# Side-chain preferences of a minibinder against an HxlR-family regulator

The target was an HxlR-family transcriptional regulator from Actinomycetes: MMVSASTAQPTAEVTPRTCDAELTRAFGFLGKRWTGVLMGTLIQGAAGYAELKRALGISDATLTDRLAELTEAGLVARTVDPGPPVTVSYGLTEDGFALSPALEALVTWARHHLKSEDGK

The starting design was a helical minibinder of 80 residues: SAARRREFRRRTRRLLRLFLDFLGEEYGRVLRRFLREFERLDRAGASDAAIKRFLRRLARKFKRLGIGPANVIENFIRSN

Structure prediction before any mutation:
Amino acid sequence: MMVSASTAQPTAEVTPRTCDAELTRAFGFLGKRWTGVLMGTLIQGAAGYAELKRALGISDATLTDRLAELTEAGLVARTVDPGPPVTVSYGLTEDGFALSPALEALVTWARHHLKSEDGK
Amino acid sequence: SAARRREFRRRTRRLLRLFLDFLGEEYGRVLRRFLREFERLDRAGASDAAIKRFLRRLARKFKRLGIGPANVIENFIRSN
Repeated sequence: MMVSASTAQPTAEVTPRTCDAELTRAFGFLGKRWTGVLMGTLIQGAAGYAELKRALGISDATLTDRLAELTEAGLVARTVDPGPPVTVSYGLTEDGFALSPALEALVTWARHHLKSEDGK
Repeated sequence: SAARRREFRRRTRRLLRLFLDFLGEEYGRVLRRFLREFERLDRAGASDAAIKRFLRRLARKFKRLGIGPANVIENFIRSN
């Protein structure tokens, strides 16, 4: 039976841990409140502003800011259908959709490893 | 340009493989058929217009099947 694994006290020659630069960049992006769940909502298809606000329970100021940020980054596109009636929708671009497998992996992980409040 | 045409085809292939990865459990047979058709078009030197017509057929198929990200295909066509 192993008594202990030895990562004892560090010495002057011990290499400290490093943080992966790509992981840092990804979570600098996704770690902003609402960004990840907004992207996840749009994986399901394009949606209007009011639909997104209702789905997320998010303030107008925050939703407007996130949509502008995502559009500027090239991850979301705003589309106007002239109608009638005229409709405006937001949907993922190709680059935005490329996040989908990662978000699916997070959902799967959360389903199996985090406690569900609704008994799922 | 030739570089732009090659980039468009590479991005198209990438998008098709993303759909297969994300939707493949339920729609894999359909998506693999479309990917094979794209590869035939690419090998035959199909024009950008022919590839866009192919992509419009895929978007219509998504809509008929109720697959939500049809708009991603439409946005991709619009941007290229």

The site lay along the target helix running from Glu94 to Glu104, bordered by Ile43 to Ala46 and by strand residues including Thr79 and Leu92. Binder helices 1 and 3 surrounded target Phe97 with Leu18, Phe19, Phe22, Pro69 and Val72, while binder Arg11 and Arg14 formed salt bridges with target Glu94 and Asp95. All structures and outcomes here were computed, without experimental confirmation. Each variant was built on and compared with the best design so far, called the reference.

## The surroundings of target Phe97

F22I+N71D, placed in the starting design, left predicted binding about where it was and was not retained. On helix 1, Phe22 had touched target Ile43, Phe97, Ser100 and Glu104, whereas isoleucine reached Phe97 and Pro101. On helix 3, Asp71 stayed against target Ala46 but lost the asparagine's hydrogen bond to its backbone. A new hydrogen bond from binder Arg78 to target Thr79 may have offset these losses.

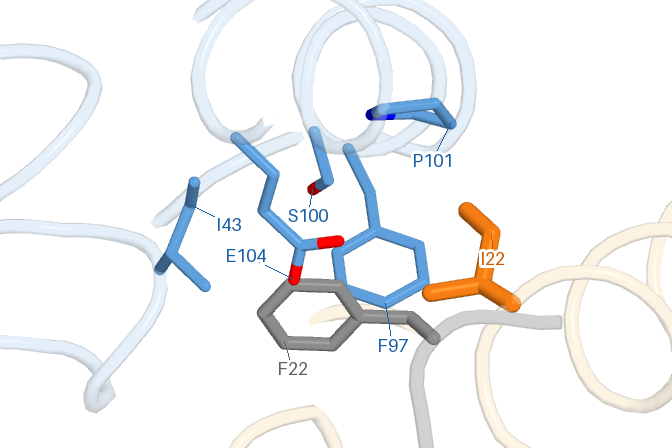
F22I beside target Ile43, Phe97 and Pro101, with the old side chain in gray, the new one in orange and target residues in blue. Here and below, any dashes link polar atoms that lie close in one sampled model; only those that persist from model to model count as bonds in the text.

Predicted binding after V72A+N75E, both on helix 3, deteriorated sharply. Val72 had rested on target Leu92 and Phe97, and Asn75 had hydrogen-bonded to the Leu92 backbone. The variant could not be placed reliably, perhaps because alanine offered less nonpolar surface or because glutamate could not stand in for the amide.

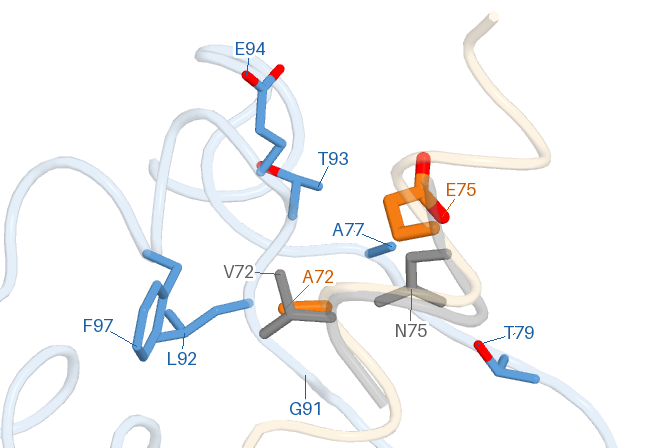
V72A+N75E near target Leu92, Glu94 and Phe97.

Variant L18F+G68S was modelled as a severely compromised binder, with no dependable position on the target. Leu18 on helix 1 had covered target Phe97 and Ala98, while Gly68 on helix 3 had only grazed target Gln44 and Gly45. Either enlargement might have disturbed the fit.

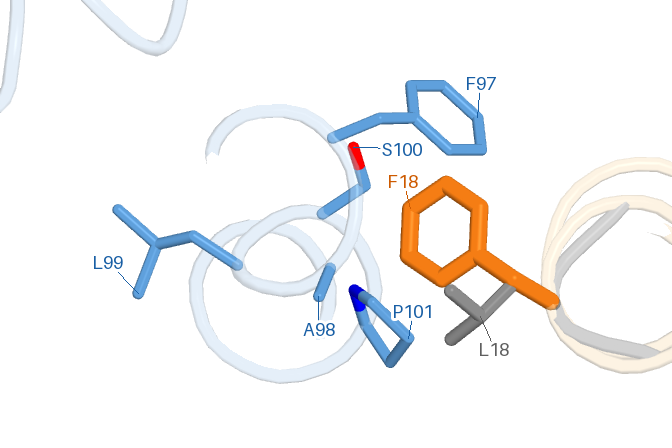
L18F, laid onto the earlier design's pose, near target Phe97, Ala98 and Pro101.

Following G68P+P69Q on helix 3, predicted binding was greatly enhanced, and this variant became the reference. Pro68 rested against target Gln44. Gln69 kept the contact with target Phe97 and added a hydrogen bond to the Ile43 backbone, which a proline side chain cannot provide. Binder Leu18 also reached target Pro101 and binder Arg78 bonded to target Thr79, although binder Asn71 lost its hydrogen bond and Val72 left target Leu92. Added packing, backbone rigidity and hydrogen bonding could all have contributed.

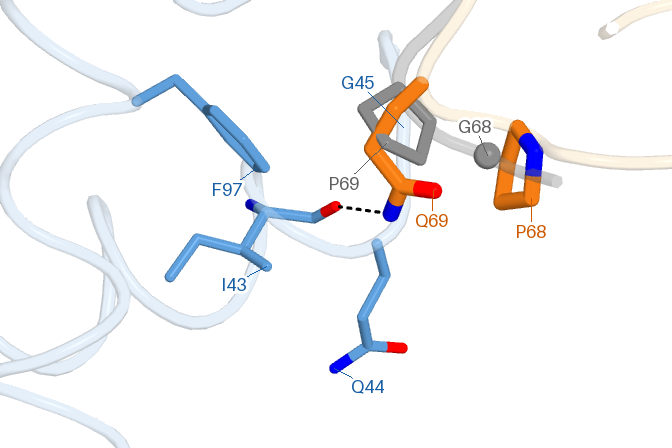
G68P+P69Q beside target Ile43, Gln44 and Phe97.

L18H+Q69M, placed in the new reference, shifted predicted binding very unfavorably. The more polar His18 kept target Phe97 and Ala98 but lost Pro101. Met69 still touched target Phe97 but lacked an amide to bond with the Ile43 backbone, and binder Arg14 lost its salt bridge to target Asp95. Contact with Phe97 alone thus appeared insufficient.

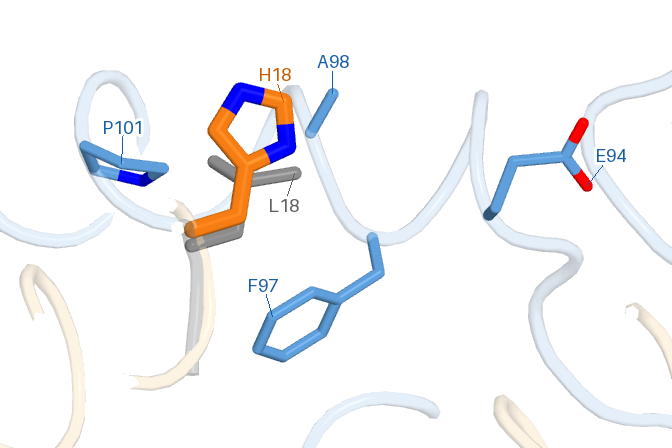
L18H near target Phe97, Ala98 and Pro101.

Modelled binding after F22D+F76I deteriorated greatly, and no reliable complex emerged. Aspartate at binder position 22 would put a negative charge near nonpolar target Phe97 and acidic Glu104, a plausible mismatch. The second edit also removed the helix 3 ring that had lain against target Glu94.

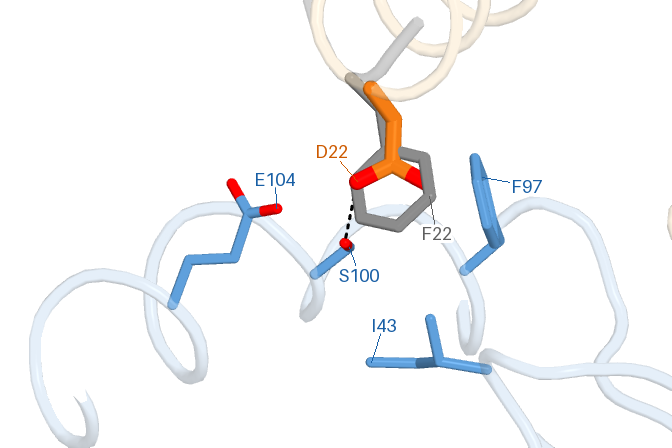
F22D among target Ile43, Phe97, Ser100 and Glu104.

## The acidic pair and the edge at target Gln44

Variant A59I+F76K was predicted to be an improved binder and became the reference. Lys76 preserved the packing against target Glu94 and added a salt bridge, as suits a long aliphatic chain with a positive tip. Binder Arg11 and Val72 gained packing on that glutamate, and Arg11 also paired with target Asp95, while binder Arg14 lost a bridge to Glu94. Position 59 on helix 2 made no steady target contact before or after, so the contacts pointed to the lysine, but the edits were not tested separately.

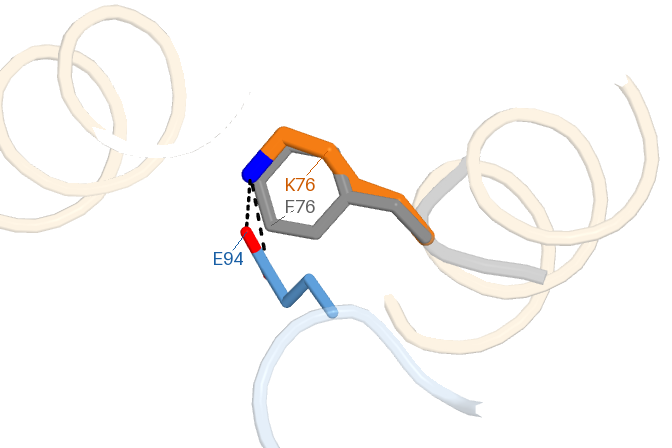
F76K beside target Glu94.

Following P68Q+N71P, predicted binding was greatly reduced, and the binder's placement became uncertain. Pro68 had contacted target Gln44, and Asn71 target Ala46. Removing one proline may have loosened helix 3, while introducing another, which lacks a backbone hydrogen-bond donor, may have distorted it.

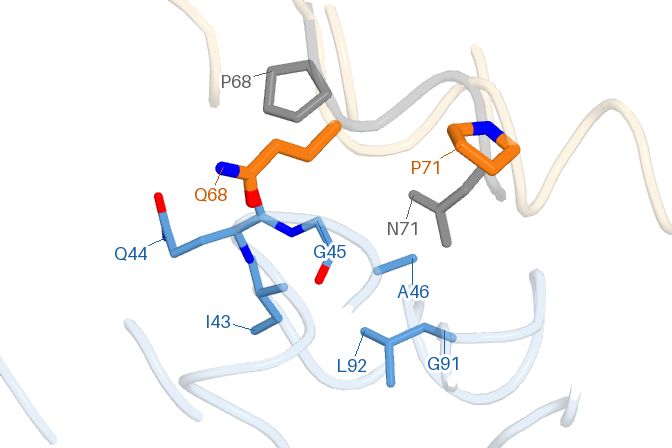
P68Q+N71P, laid onto the earlier design's pose, near target Gln44 and Ala46.

R11H+P68D moved predicted binding far below that of the reference, leaving no trustworthy arrangement. Histidine is shorter than arginine and mostly neutral, so it probably could not sustain the helix 1 salt bridges to target Glu94 and Asp95. Aspartate also replaced the proline ring that had met target Gln44.

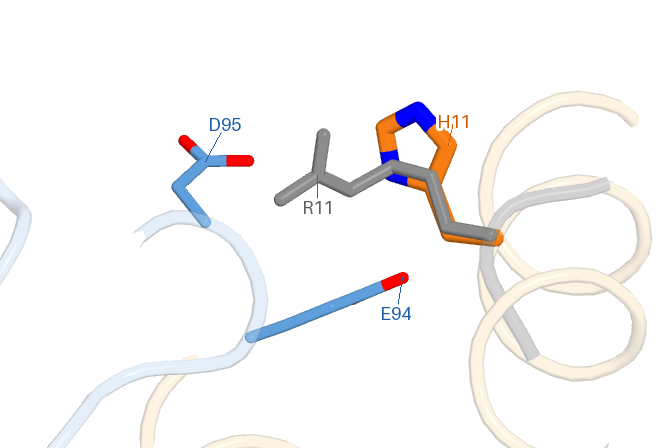
R11H beside target Glu94 and Asp95.

## The central packing and its rim

Computed binding after L18K+V72A deteriorated severely, without a well-defined complex. Lysine would bring charge to the nonpolar target patch of Phe97, Ala98 and Pro101, and alanine would probably leave a gap where binder Val72 had met target Glu94 and Phe97.

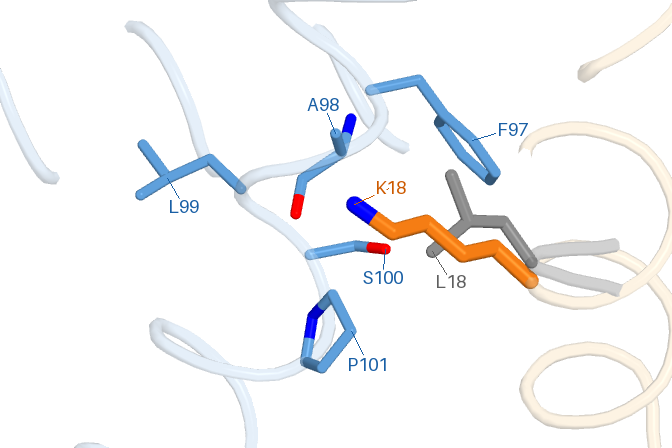
L18K, laid onto the earlier design's pose, near target Phe97, Ala98 and Pro101.

Variant N71D+V72M was predicted to be a much poorer binder and could not be positioned reliably. Asn71 had touched target Ala46, and Val72 target Glu94 and Phe97. Because N71D had been tolerated earlier, crowding by the longer methionine seemed the likelier cause, although the background had since changed.

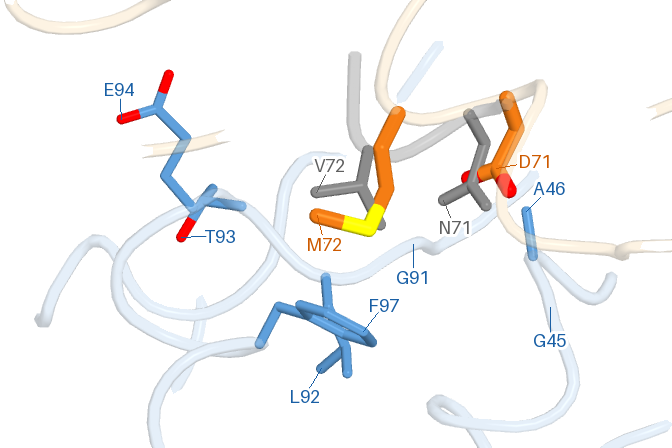
N71D+V72M near target Ala46, Leu92, Glu94 and Phe97.

Following F22N+V72W, expected binding was sharply reduced, again with no settled placement. Both original residues had flanked target Phe97. Asparagine plausibly supplied too little nonpolar surface from helix 1, and tryptophan too much bulk from helix 3.

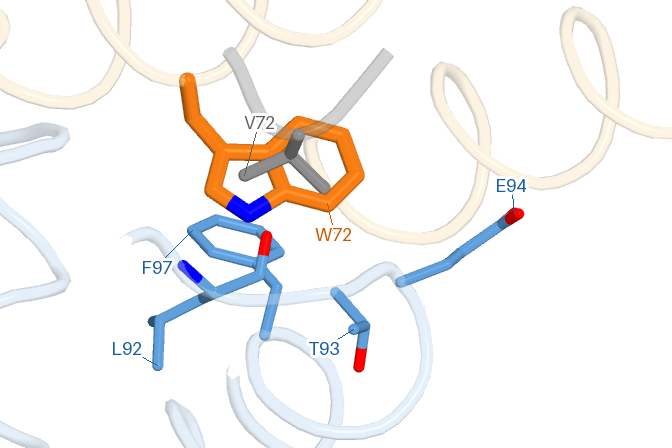
V72W beside target Leu92, Glu94 and Phe97.

L18Y+N71F, placed in the reference, shifted predicted binding unfavorably. Tyr18 kept the leucine's contacts with target Phe97, Ala98 and Pro101, Phe71 extended from target Ala46 to Gly91, and binder Val72 regained target Leu92. However, binder Arg14 lost its salt bridge to target Asp95, suggesting that the larger rings were accommodated at the expense of charge pairing.

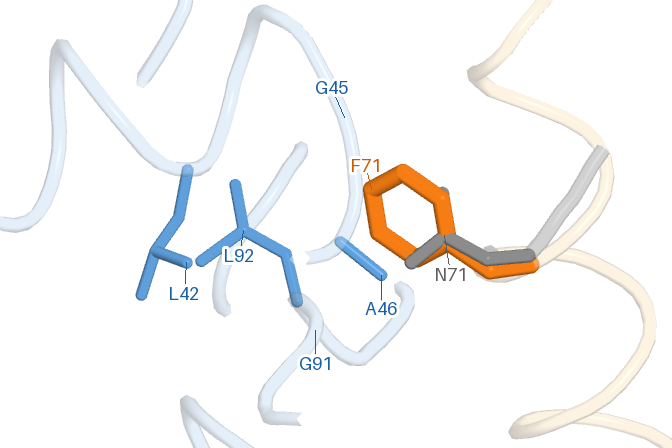
N71F near target Ala46, Gly91 and Leu92.

Predicted binding after D21R+P68G deteriorated. On helix 1, Asp21 had sat near the like charge of target Glu104, whereas arginine formed a salt bridge with it and touched target Pro101. Gly68, however, only skimmed target Gln44, Gly45 and Ala46, and binder Arg78 lost its bond to target Thr79. These losses may have outweighed the better charge match.

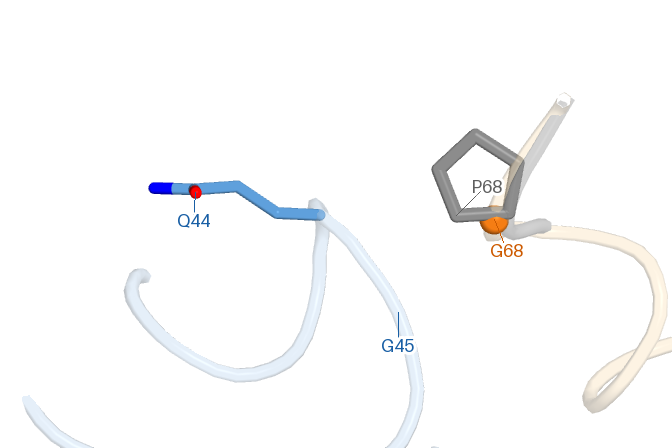
P68G beside target Gln44 and Gly45.

## Contacts around target Glu94

Variant F19L+K76R was modelled as a greatly compromised binder. Leu19 on helix 1 still touched target Phe97, and Arg76 kept both packing and a salt bridge with target Glu94. Only the contact of binder Val72 with that glutamate disappeared, so the contacts did not explain the size of the decline.

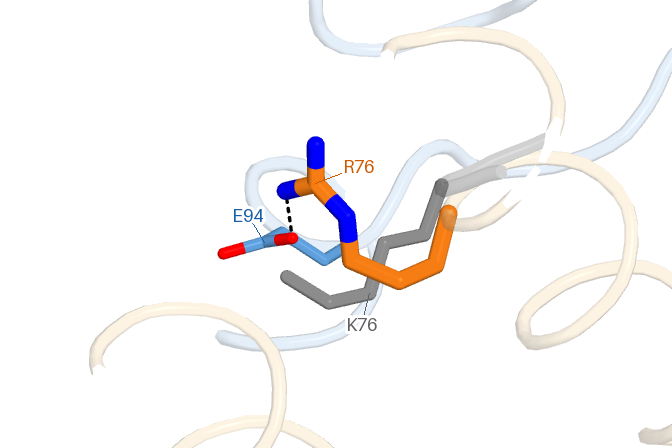
K76R beside target Glu94.

Following R11D+L18F, predicted binding was much reduced, with no reliable bound arrangement. Charge reversal at binder position 11 would be expected to repel target Glu94 and Asp95, its former salt-bridge partners. Phenylalanine may also have fitted the patch at target Ala98 less well than leucine.

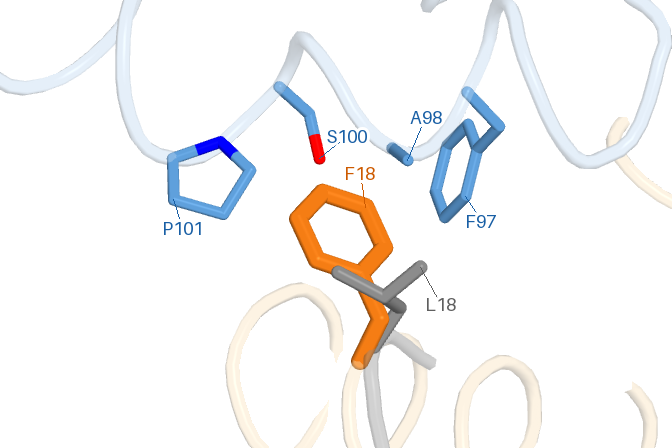
L18F, laid onto the earlier design's pose, near target Phe97, Ala98 and Pro101.

R11V+R78V shifted predicted binding steeply downward and left the binder's position unresolved. Valine could reproduce neither the salt bridges of Arg11 to target Glu94 and Asp95 nor the hydrogen bond of Arg78, on helix 3, to target Thr79. Either loss could have mattered.

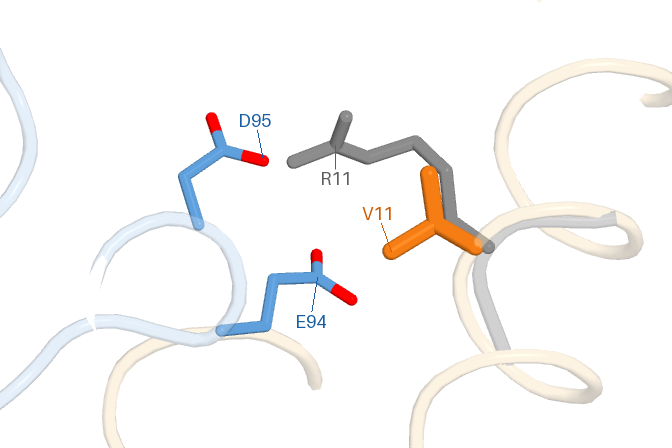
R11V, laid onto the earlier design's pose, near target Glu94 and Asp95.

## The interface as a whole

The best design carried A59I+G68P+P69Q+F76K and was predicted to bind far better than the start: SAARRREFRRRTRRLLRLFLDFLGEEYGRVLRRFLREFERLDRAGASDAAIKRFLRRLIRKFKRLGIPQANVIENKIRSN

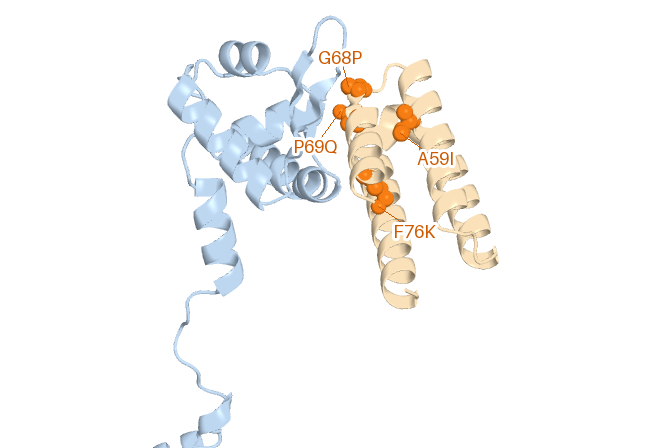
The final complex, with the target in pale blue, the binder in pale orange and side chains that differ from the start as orange spheres.

Because all edits came in pairs, preferences at single positions remained inferences. The predictions favored a close nonpolar fit around target Phe97, supplied by binder Leu18, Phe19, Phe22 and Val72, with isoleucine tolerated at position 22 in one pairing. On one side, they favored Pro68 against target Gln44 and an amide at position 69 bonding to the target Ile43 backbone. On the other, they favored long positive side chains, Arg11, Arg14 and Lys76, facing target Glu94 and Asp95. Binder Asn75 and Arg78 completed the interface with hydrogen bonds to target Leu92 and Thr79.

The predictions disfavored variants that put polar or charged residues at binder positions 18 or 22, placed an aromatic ring at 18, shrank or enlarged Val72, or gave up Arg11 or Pro68. Even the conservative pair F19L+K76R fared poorly, suggesting that side-chain shape mattered at this site alongside charge and polarity.